The nanobody covered a mixed surface on a GntR family transcriptional regulator from Traorella: the N-terminal segment, a hydrophobic patch around the end of a nearby helix, and a C-terminal tail bearing acidic residues and a tyrosine.

Target sequence: MFVIQTKDDTPVYIQLQHQVLDYIALGILRKDDQLPSVRTLSKELGINPNTVAKAYSNLEMQGYVYTVPAKGVFVKSENVTDLVYEHKLEELKTKMADCKNVGIKKEKILEVVNKVYKEDDGYAKG

Starting nanobody: QVQLQESGGGLVQAGSSLRLACAATGSDFKFYRMGWYRQAPGKQRGMVAIIRPNDITNYADSVKGRFTISRDNAKNTVYLQMNSLKPEDTATYYCHAKLVARSGPDSDNYRYWGQGTQVTVSS

The predicted pose of the binder on its target:
């Protein structure tokens, strides 16, 4: 279910949070679906249980999941997919504003958008 | 991790239909964006159709309205229904899988390919 990338500078608990949000956006995790237990997931990934617990706690604080004592952690309400979409677009907006603040031109940003959306069109790499 | 095996290719006449299948093993299919790519001799491998876990699809313009991608999560299989086949559709068709997890840098290679199945459309 989850993949940890050791070459990624992103902290492991943030990697887990991002993957949960992606699975919600993709309909893999839906309202009231149960996430893997902290014990099960930490064992499968070979990571500290506190790292998994931190990721789940942050997701709950952000309104994506809820905890039922003695039962586990579950995906929240029906609108959670829209909340994830809005979150991703706000992150994009923030990054674009950062680029603008250091003088990156709109045309360069549009080139990056085009490149990202063309990545799936063909495989002539190189 | 994931291994992909295509089937259903063959030699057919223009106007005919074929259904390609790609069976995935070694991983749970629902975590992957699945797709079909094709390559004719001397050409680049090009996207034909993609399906995401939420069933959002994309198609190459040249196949829209003629080809349909679908998936069966219980069988870990993705299909390409190819109708109204043309000689220009002649190519090796490759199944493609990409893990939908996006927590790594751009250099991460979570893409997997099948061995390909030949589709030949005669006029």
């Amino acid at each position: 279910m989850f993949v940890i990338q050791t070459k990624d500078d992103t902290p492991v608990y943030i990697q887990l949070q991002h993957q949960v949000l992606d699975y919600i956006a993709l309909g893999i995790l839906r309202k009231d679906d149960q996430l893997p237990s902290v014990r099960t997931l930490s064992k499968e990934l070979g990571i500290n249980p506190n790292t998994v617990a931190k990721a789940y706690s942050n997701l709950e604080m952000q309104g994506y999941v809820y905890t039922v004592p003695a039962k586990g952690v579950f995906v929240k309400s029906e609108n959670v997919t829209d909340l994830v979409y809005e979150h991703k677009l706000e992150e994009l907006k923030t990054k674009m504003a950062d680029c603008k603040n250091v003088g990156i031109k709109k045309e360069k940003i549009l080139e990056v958008v085009n490149k990202v959306y063309k990545e799936d069109d063909g495989y002539a790499k190189g | 991790q994931v291994q992909l095996q295509e089937s259903g290719g063959g030699l057919v006449q223009a106007g005919s239909s074929l259904r390609l299948a790609c069976a995935a093993t070694g991983s749970d299919f629902k975590f992957y964006r699945m797709g079909w790519y094709r390559q004719a001799p001397g050409k680049q491998r090009g996207m034909v159709a993609i399906i995401r876990p939420n069933d959002i699809t994309n198609y190459a313009d040249s196949v829209k309205g003629r080809f349909t991608i679908s998936r069966d999560n219980a069988k870990n299989t993705v299909y390409l229904q190819m109708n109204s086949l043309k000689p220009e559709d002649t190519a090796t068709y490759y199944c493609h899988a990409k893990l939908v997890a996006r927590s790594g840098p751009d250099s991460d290679n979570y893409r997997y390919w099948g061995q390909g199945t030949q589709v030949t459309v005669s006029s």

All structures, and every gain or loss of binding, were computed rather than measured. Numbering is sequential along each chain and follows no antibody scheme. Each round mutated the template, meaning the best design so far.

## Round 1: P53→K, D108→I

What P53→K and D108→I produced was far weaker predicted binding. P53 in CDR2 had rested on target L26 and I28, while D108 in CDR3 had no steady partner. The variant could not be placed reliably; a charge beside that hydrophobic pair may have contributed.

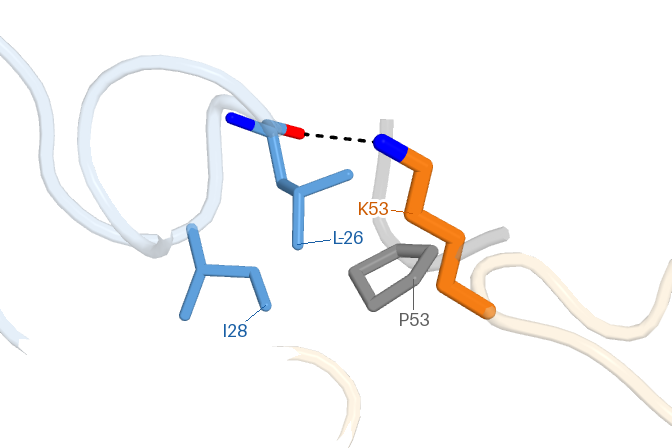
P53→K near target L26 and I28, with the old side chain gray, the new one orange and target residues blue. The close-ups each come from a single predicted structure, whose polar contacts are dashed; the text follows the consensus of the predictions, so the two can differ.

## Round 2: A101→G

With A101→G, modelled binding suffered. This CDR3 alanine had lain against target Q19, and no dependable pose remained. Glycine removes a methyl group and loosens the backbone, either of which could explain the loss.

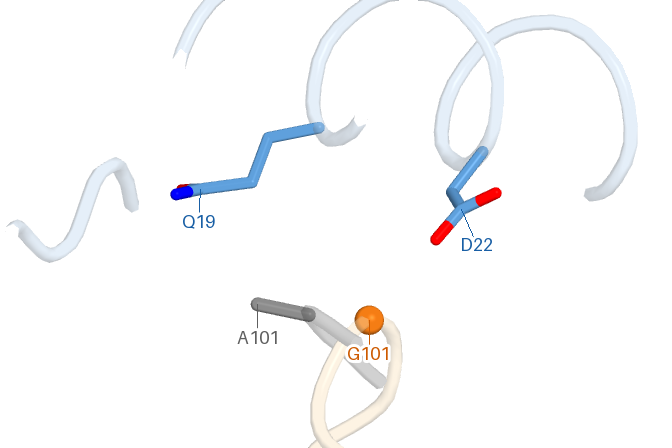
A101→G near target Q19 and D22.

## Round 3: R111→W

When R111→W was made in CDR3, binding was predicted to be comparable. Tryptophan still packed against target Y123 but gave up arginine's hydrogen bond to it and salt bridge to target D120. Binder R45 also lost its backbone bond to that tyrosine. Aromatic packing perhaps compensated. The starting design remained the template.

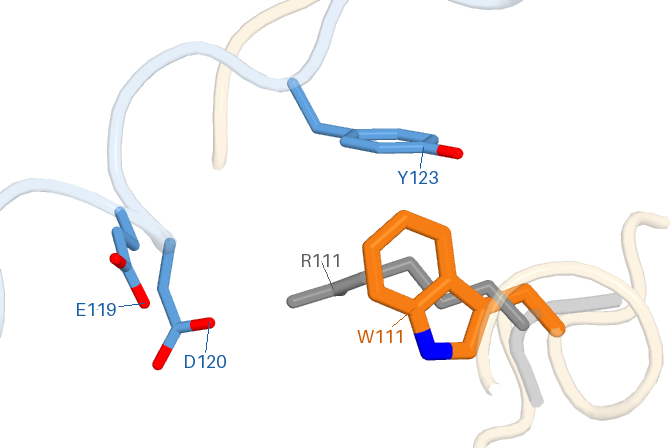
R111→W near target E119, D120 and Y123.

## Round 4: P105→R

Once P105→R was in the sequence, computed affinity was higher, and the mutation was kept. The CDR3 proline had made no lasting contact, and arginine only grazed target D8. Their opposite charges may have helped, but so faint a contact explains little.

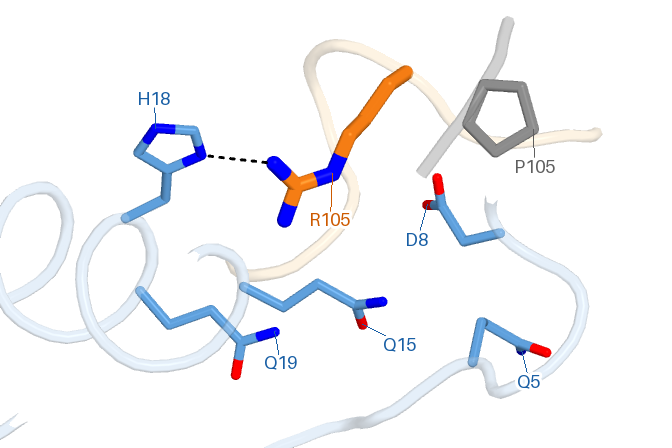
P105→R near target Q5, D8, Q15, H18 and Q19.

## Round 5: F31→R, L99→I

F31→R with L99→I produced much weaker predicted binding. F31 in CDR1 had nestled among target M1, Y23 and I28, and L99 in CDR3 against target V3. No reliable pose emerged. Arginine probably suited that nonpolar cluster poorly, though neither mutation was tested alone.

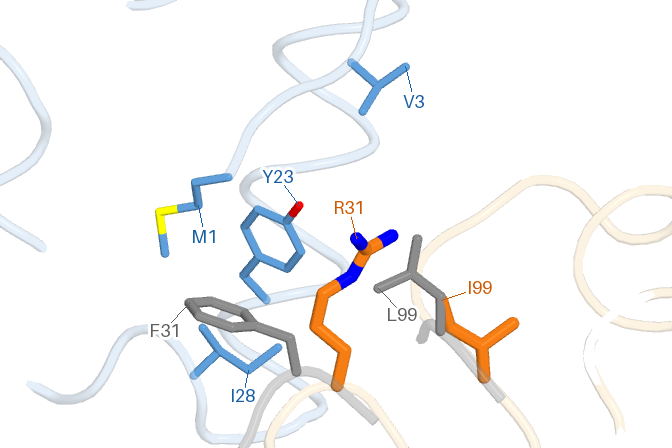
F31→R and L99→I near target M1, V3, Y23 and I28.

## Round 6: V100→I, S103→P, S107→G

With V100→I, S103→P and S107→G in CDR3, modelled binding improved, and all three entered the template. Unlike the serine, P103 reached target V3, Q5 and Q19. I100 kept valine's contact with target L26 but not Y23, and position 107 stayed unengaged.

The pose shifted: binder K98 gained a salt bridge to target D120, and binder N54 a hydrogen bond to the backbone of target A25. Binder Q44, L99 and A101 lost packing, and R45 approached the like charge of target K125. The round could not single out one mutation.

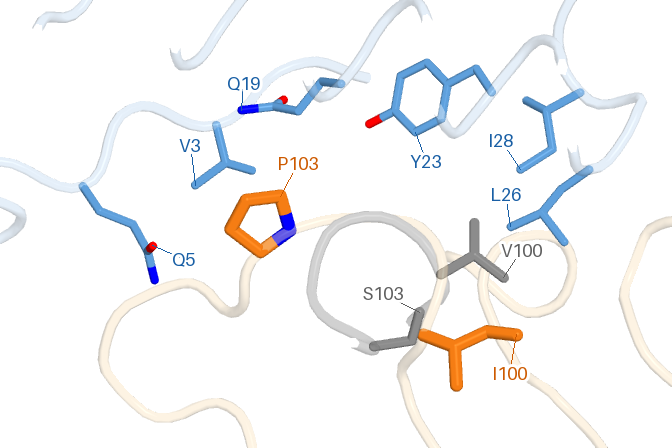
V100→I and S103→P near target V3, Q5, Q19, Y23 and L26.

## Round 7: G104→K, R111→M

When G104→K and R111→M were made in CDR3, binding was expected to be better, and both were carried forward. R111 by now only brushed target Y123, whereas methionine packed against it, plausibly because its flexible, nonpolar chain suited the ring. Position 104 traded a backbone hydrogen bond to target Q5 for a light touch on target V3. Either mutation could have supplied the gain.

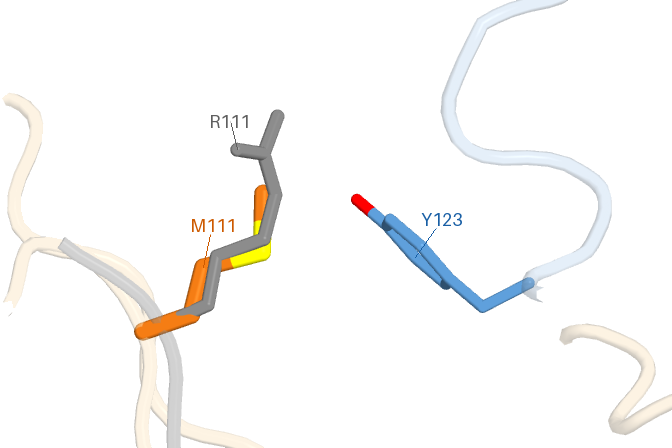
R111→M beside target Y123.

## Round 8: I56→Q, Y110→L

Once I56→Q and Y110→L were in place, predicted affinity was lower. In CDR2, Q56 turned a marginal contact with target Y85 into a hydrogen bond. In CDR3, position 110 lost its faint contact with target Q5, and R102 came off target Q19. The new bond apparently did not cover those losses, and the template stood.

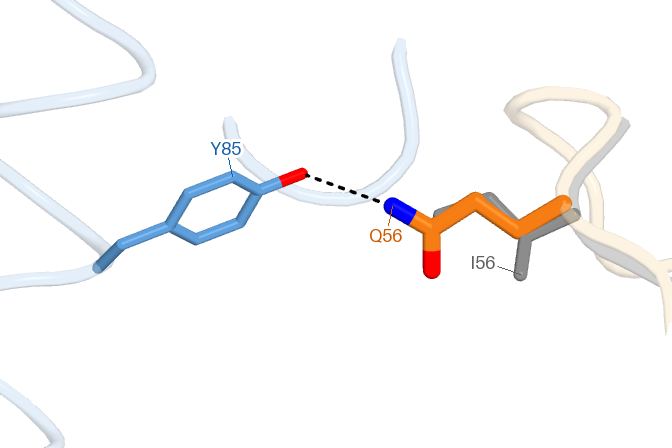
I56→Q beside target Y85.

## Round 9: P103→S

What the reversion P103→S produced was far weaker computed binding. Serine retained target Q5 but lost Q19, which binder R102 also left and binder A101 picked up. Farther away, binder N54 and H96 lost target A25 and Y123, respectively. This isolated the proline's value in the template, and suggests that its rigid ring organized CDR3 as well as packing directly.

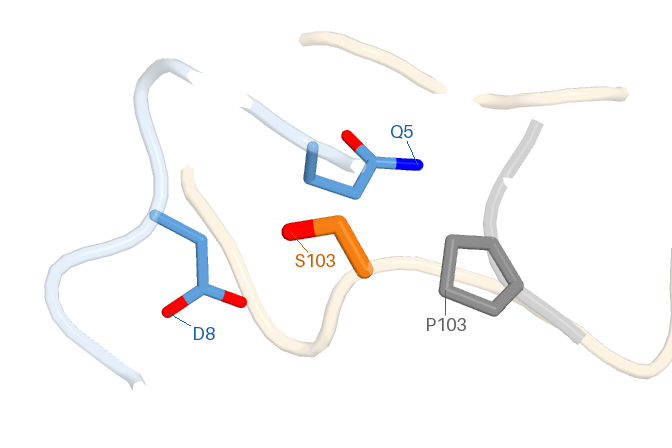
P103→S near target Q5 and D8, with the old binder laid onto the new pose.

## Round 10: F31→Y, R33→F, P103→L

With F31→Y, R33→F and P103→L, predicted binding suffered badly. The mutations put a hydroxyl where F31 had met target M1, Y23 and I28, removed the CDR1 charge that paired with target D120, and replaced the proline on target Q5 and Q19. Without a trustworthy pose, the damage could not be traced further.

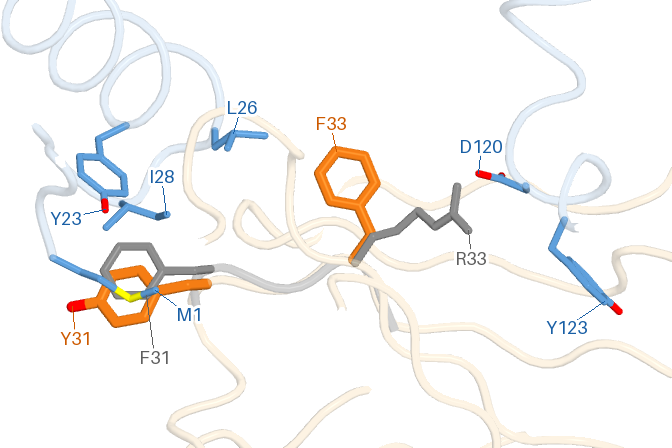
F31→Y and R33→F near target M1, Y23, I28, D120 and Y123.

## Round 11: F31→V, K98→Y

When F31→V and K98→Y were made, binding was expected to be much poorer. The smaller V31 lost target M1 and scarcely reached Y23 and I28. In CDR3, Y98 offered no contact in place of lysine's salt bridges to target E119 and D120. Binder R33, Y37 and H96 also lost contacts with the tail, so both hydrophobic filling and charge pairing seem to have weakened.

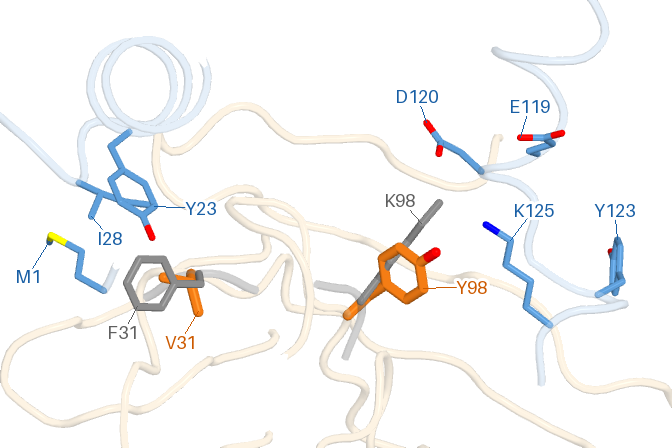
F31→V and K98→Y near target M1, Y23, I28, E119 and D120.

## Round 12: I100→L, R102→Y, K104→M

Once I100→L, R102→Y and K104→M were in CDR3, computed affinity was far lower. L100 stayed on target L26, and M104 settled onto target V3. R102 had lain across target V3, Q19 and Y23; tyrosine instead met target Q15 and H18 and hydrogen-bonded to D8, T10 and D22.

Binder R105 left target V3 for a salt bridge with D22, close to the target's positive K88, while binder K30 and N54 lost target I28 and A25. The new contacts apparently could not replace those they displaced.

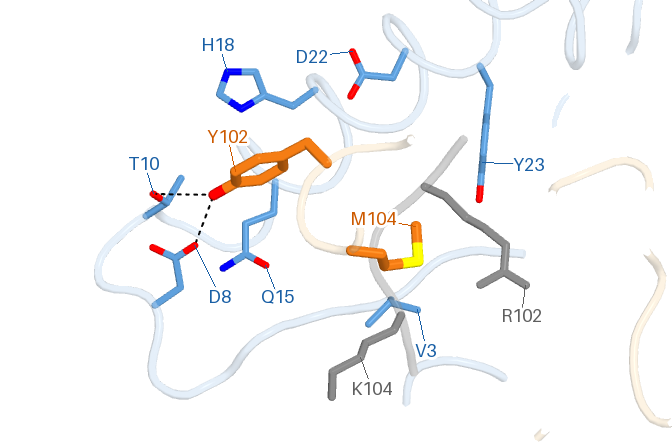
R102→Y and K104→M near target V3, D8, T10, Q15, H18 and D22, with the old binder laid onto the new pose.

## Round 13: K30→F, F31→Y, P53→I

K30→F, F31→Y and P53→I produced much weaker modelled binding. Binder K30 had leaned on target I28, F31 on target M1, Y23 and I28, and P53 on target L26. Bulkier replacements may have crowded this patch, but the pose was too uncertain to tell.

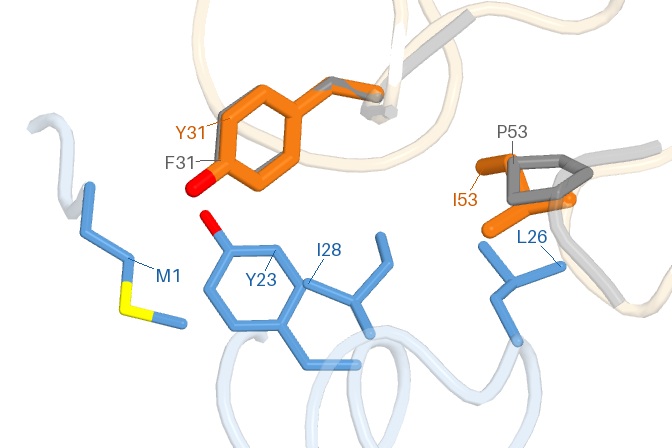
F31→Y and P53→I near target M1, Y23, L26 and I28, with the variant laid onto the template's pose.

## Round 14: R102→T, M111→V

With R102→T and M111→V, predicted binding fell sharply. T102 only skimmed target Q19, losing V3 and Y23, and V111 no longer held target Y123. Both side chains were probably too short. The pose moved, adding contacts at binder A101 and P103 but costing some at R33, N54 and K98.

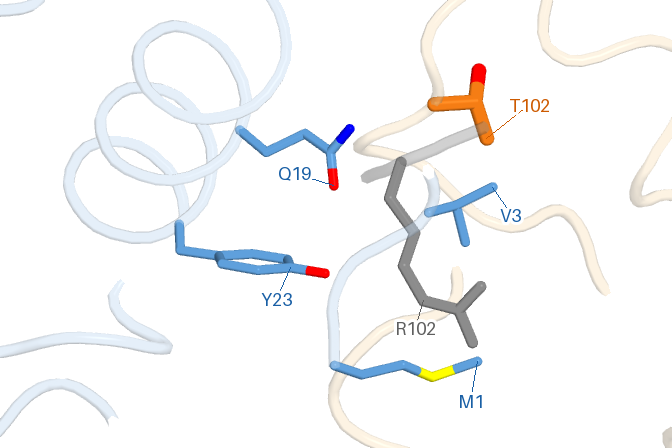
R102→T near target M1, V3, Q19 and Y23.

## Round 15: N54→I, A101→S, P103→L

When N54→I, A101→S and P103→L were made, binding was expected to be far poorer. No convincing pose was found. Isoleucine cannot reproduce the side-chain hydrogen bond from N54 in CDR2 to target A25, but disturbing A101 on target Y23, or P103 on target Q5 and Q19, may have mattered as much.

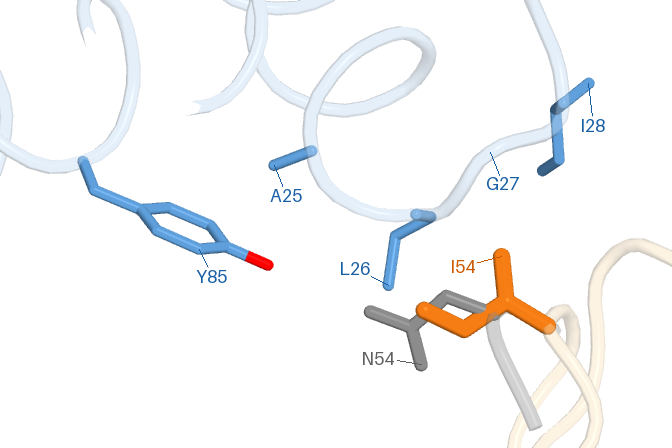
N54→I near target A25, L26, G27, I28 and Y85.

## Round 16: R33→K, N54→K

Once R33→K and N54→K were in the sequence, modelled affinity was much lower. K33 preserved the salt bridge to target D120, whereas K54 lay against target L26 and G27 without asparagine's hydrogen bonds to the A25 and L26 backbone. Binder R52 and A101 gained contacts as K30, K98 and R102 lost some. Position 54 is the likelier cause, though it was not isolated.

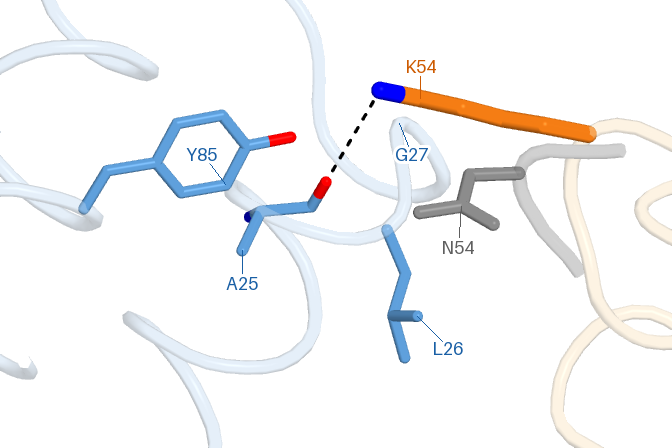
N54→K near target A25, L26, G27 and Y85.

## Round 17: I100→K, P103→A

What I100→K and P103→A produced was far weaker predicted binding. The variant had no credible pose. A charge where I100 had covered target L26, and the loss of the proline ring on target Q5 and Q19, are both plausible causes.

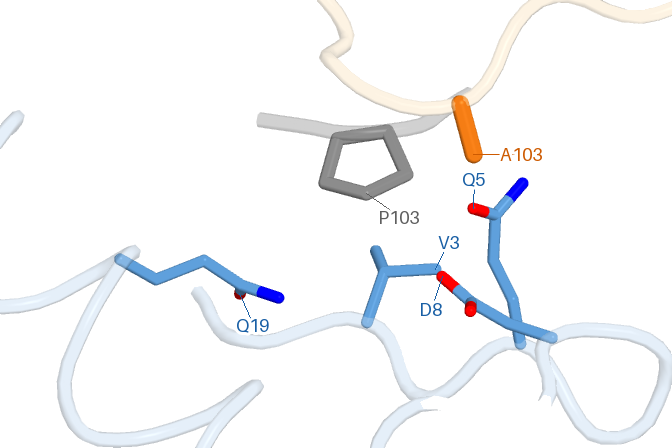
P103→A near target V3, Q5, D8 and Q19, with the variant laid onto the template's pose.

## The resulting design

The best design was the template from round 7, predicted to bind far better than the start, with a confidently modelled interface. It carried V100→I, S103→P, G104→K, P105→R, S107→G and R111→M.

Final sequence: QVQLQESGGGLVQAGSSLRLACAATGSDFKFYRMGWYRQAPGKQRGMVAIIRPNDITNYADSVKGRFTISRDNAKNTVYLQMNSLKPEDTATYYCHAKLIARPKRDGDNYMYWGQGTQVTVSS

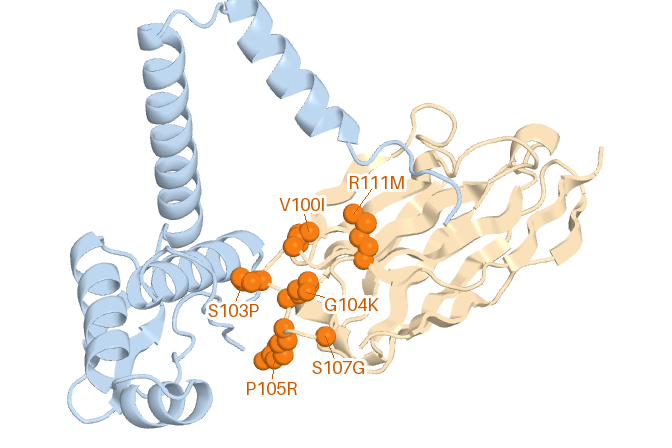
The final complex, with the target pale blue, the binder pale orange and side chains that differ from the start as orange spheres.

## What this target wants

On the target's hydrophobic patch (M1, Y23, L26 and I28), the predictions favored close nonpolar packing by binder F31, P53, I100 and A101, with N54 hydrogen-bonding to the adjacent backbone. Over target V3, Q5 and Q19, they favored a rigid proline at binder position 103, the best-supported choice, flanked by long arginines at 102 and 105.

At the tail, they favored positive charges at binder 33 and 98 facing the target's E119–D120 pair, and a sizeable side chain such as methionine at 111 against target Y123. Framework residues Y37, R45, M47 and W113 also held the tail, but were never mutated.

The predictions argued against glycine at binder 101 and against replacing P103. With less certainty, since the mutations came in groups, they also disfavored new charges on the hydrophobic patch, smaller side chains at binder 31, 102 or 111, and giving up the hydrogen bonds of N54.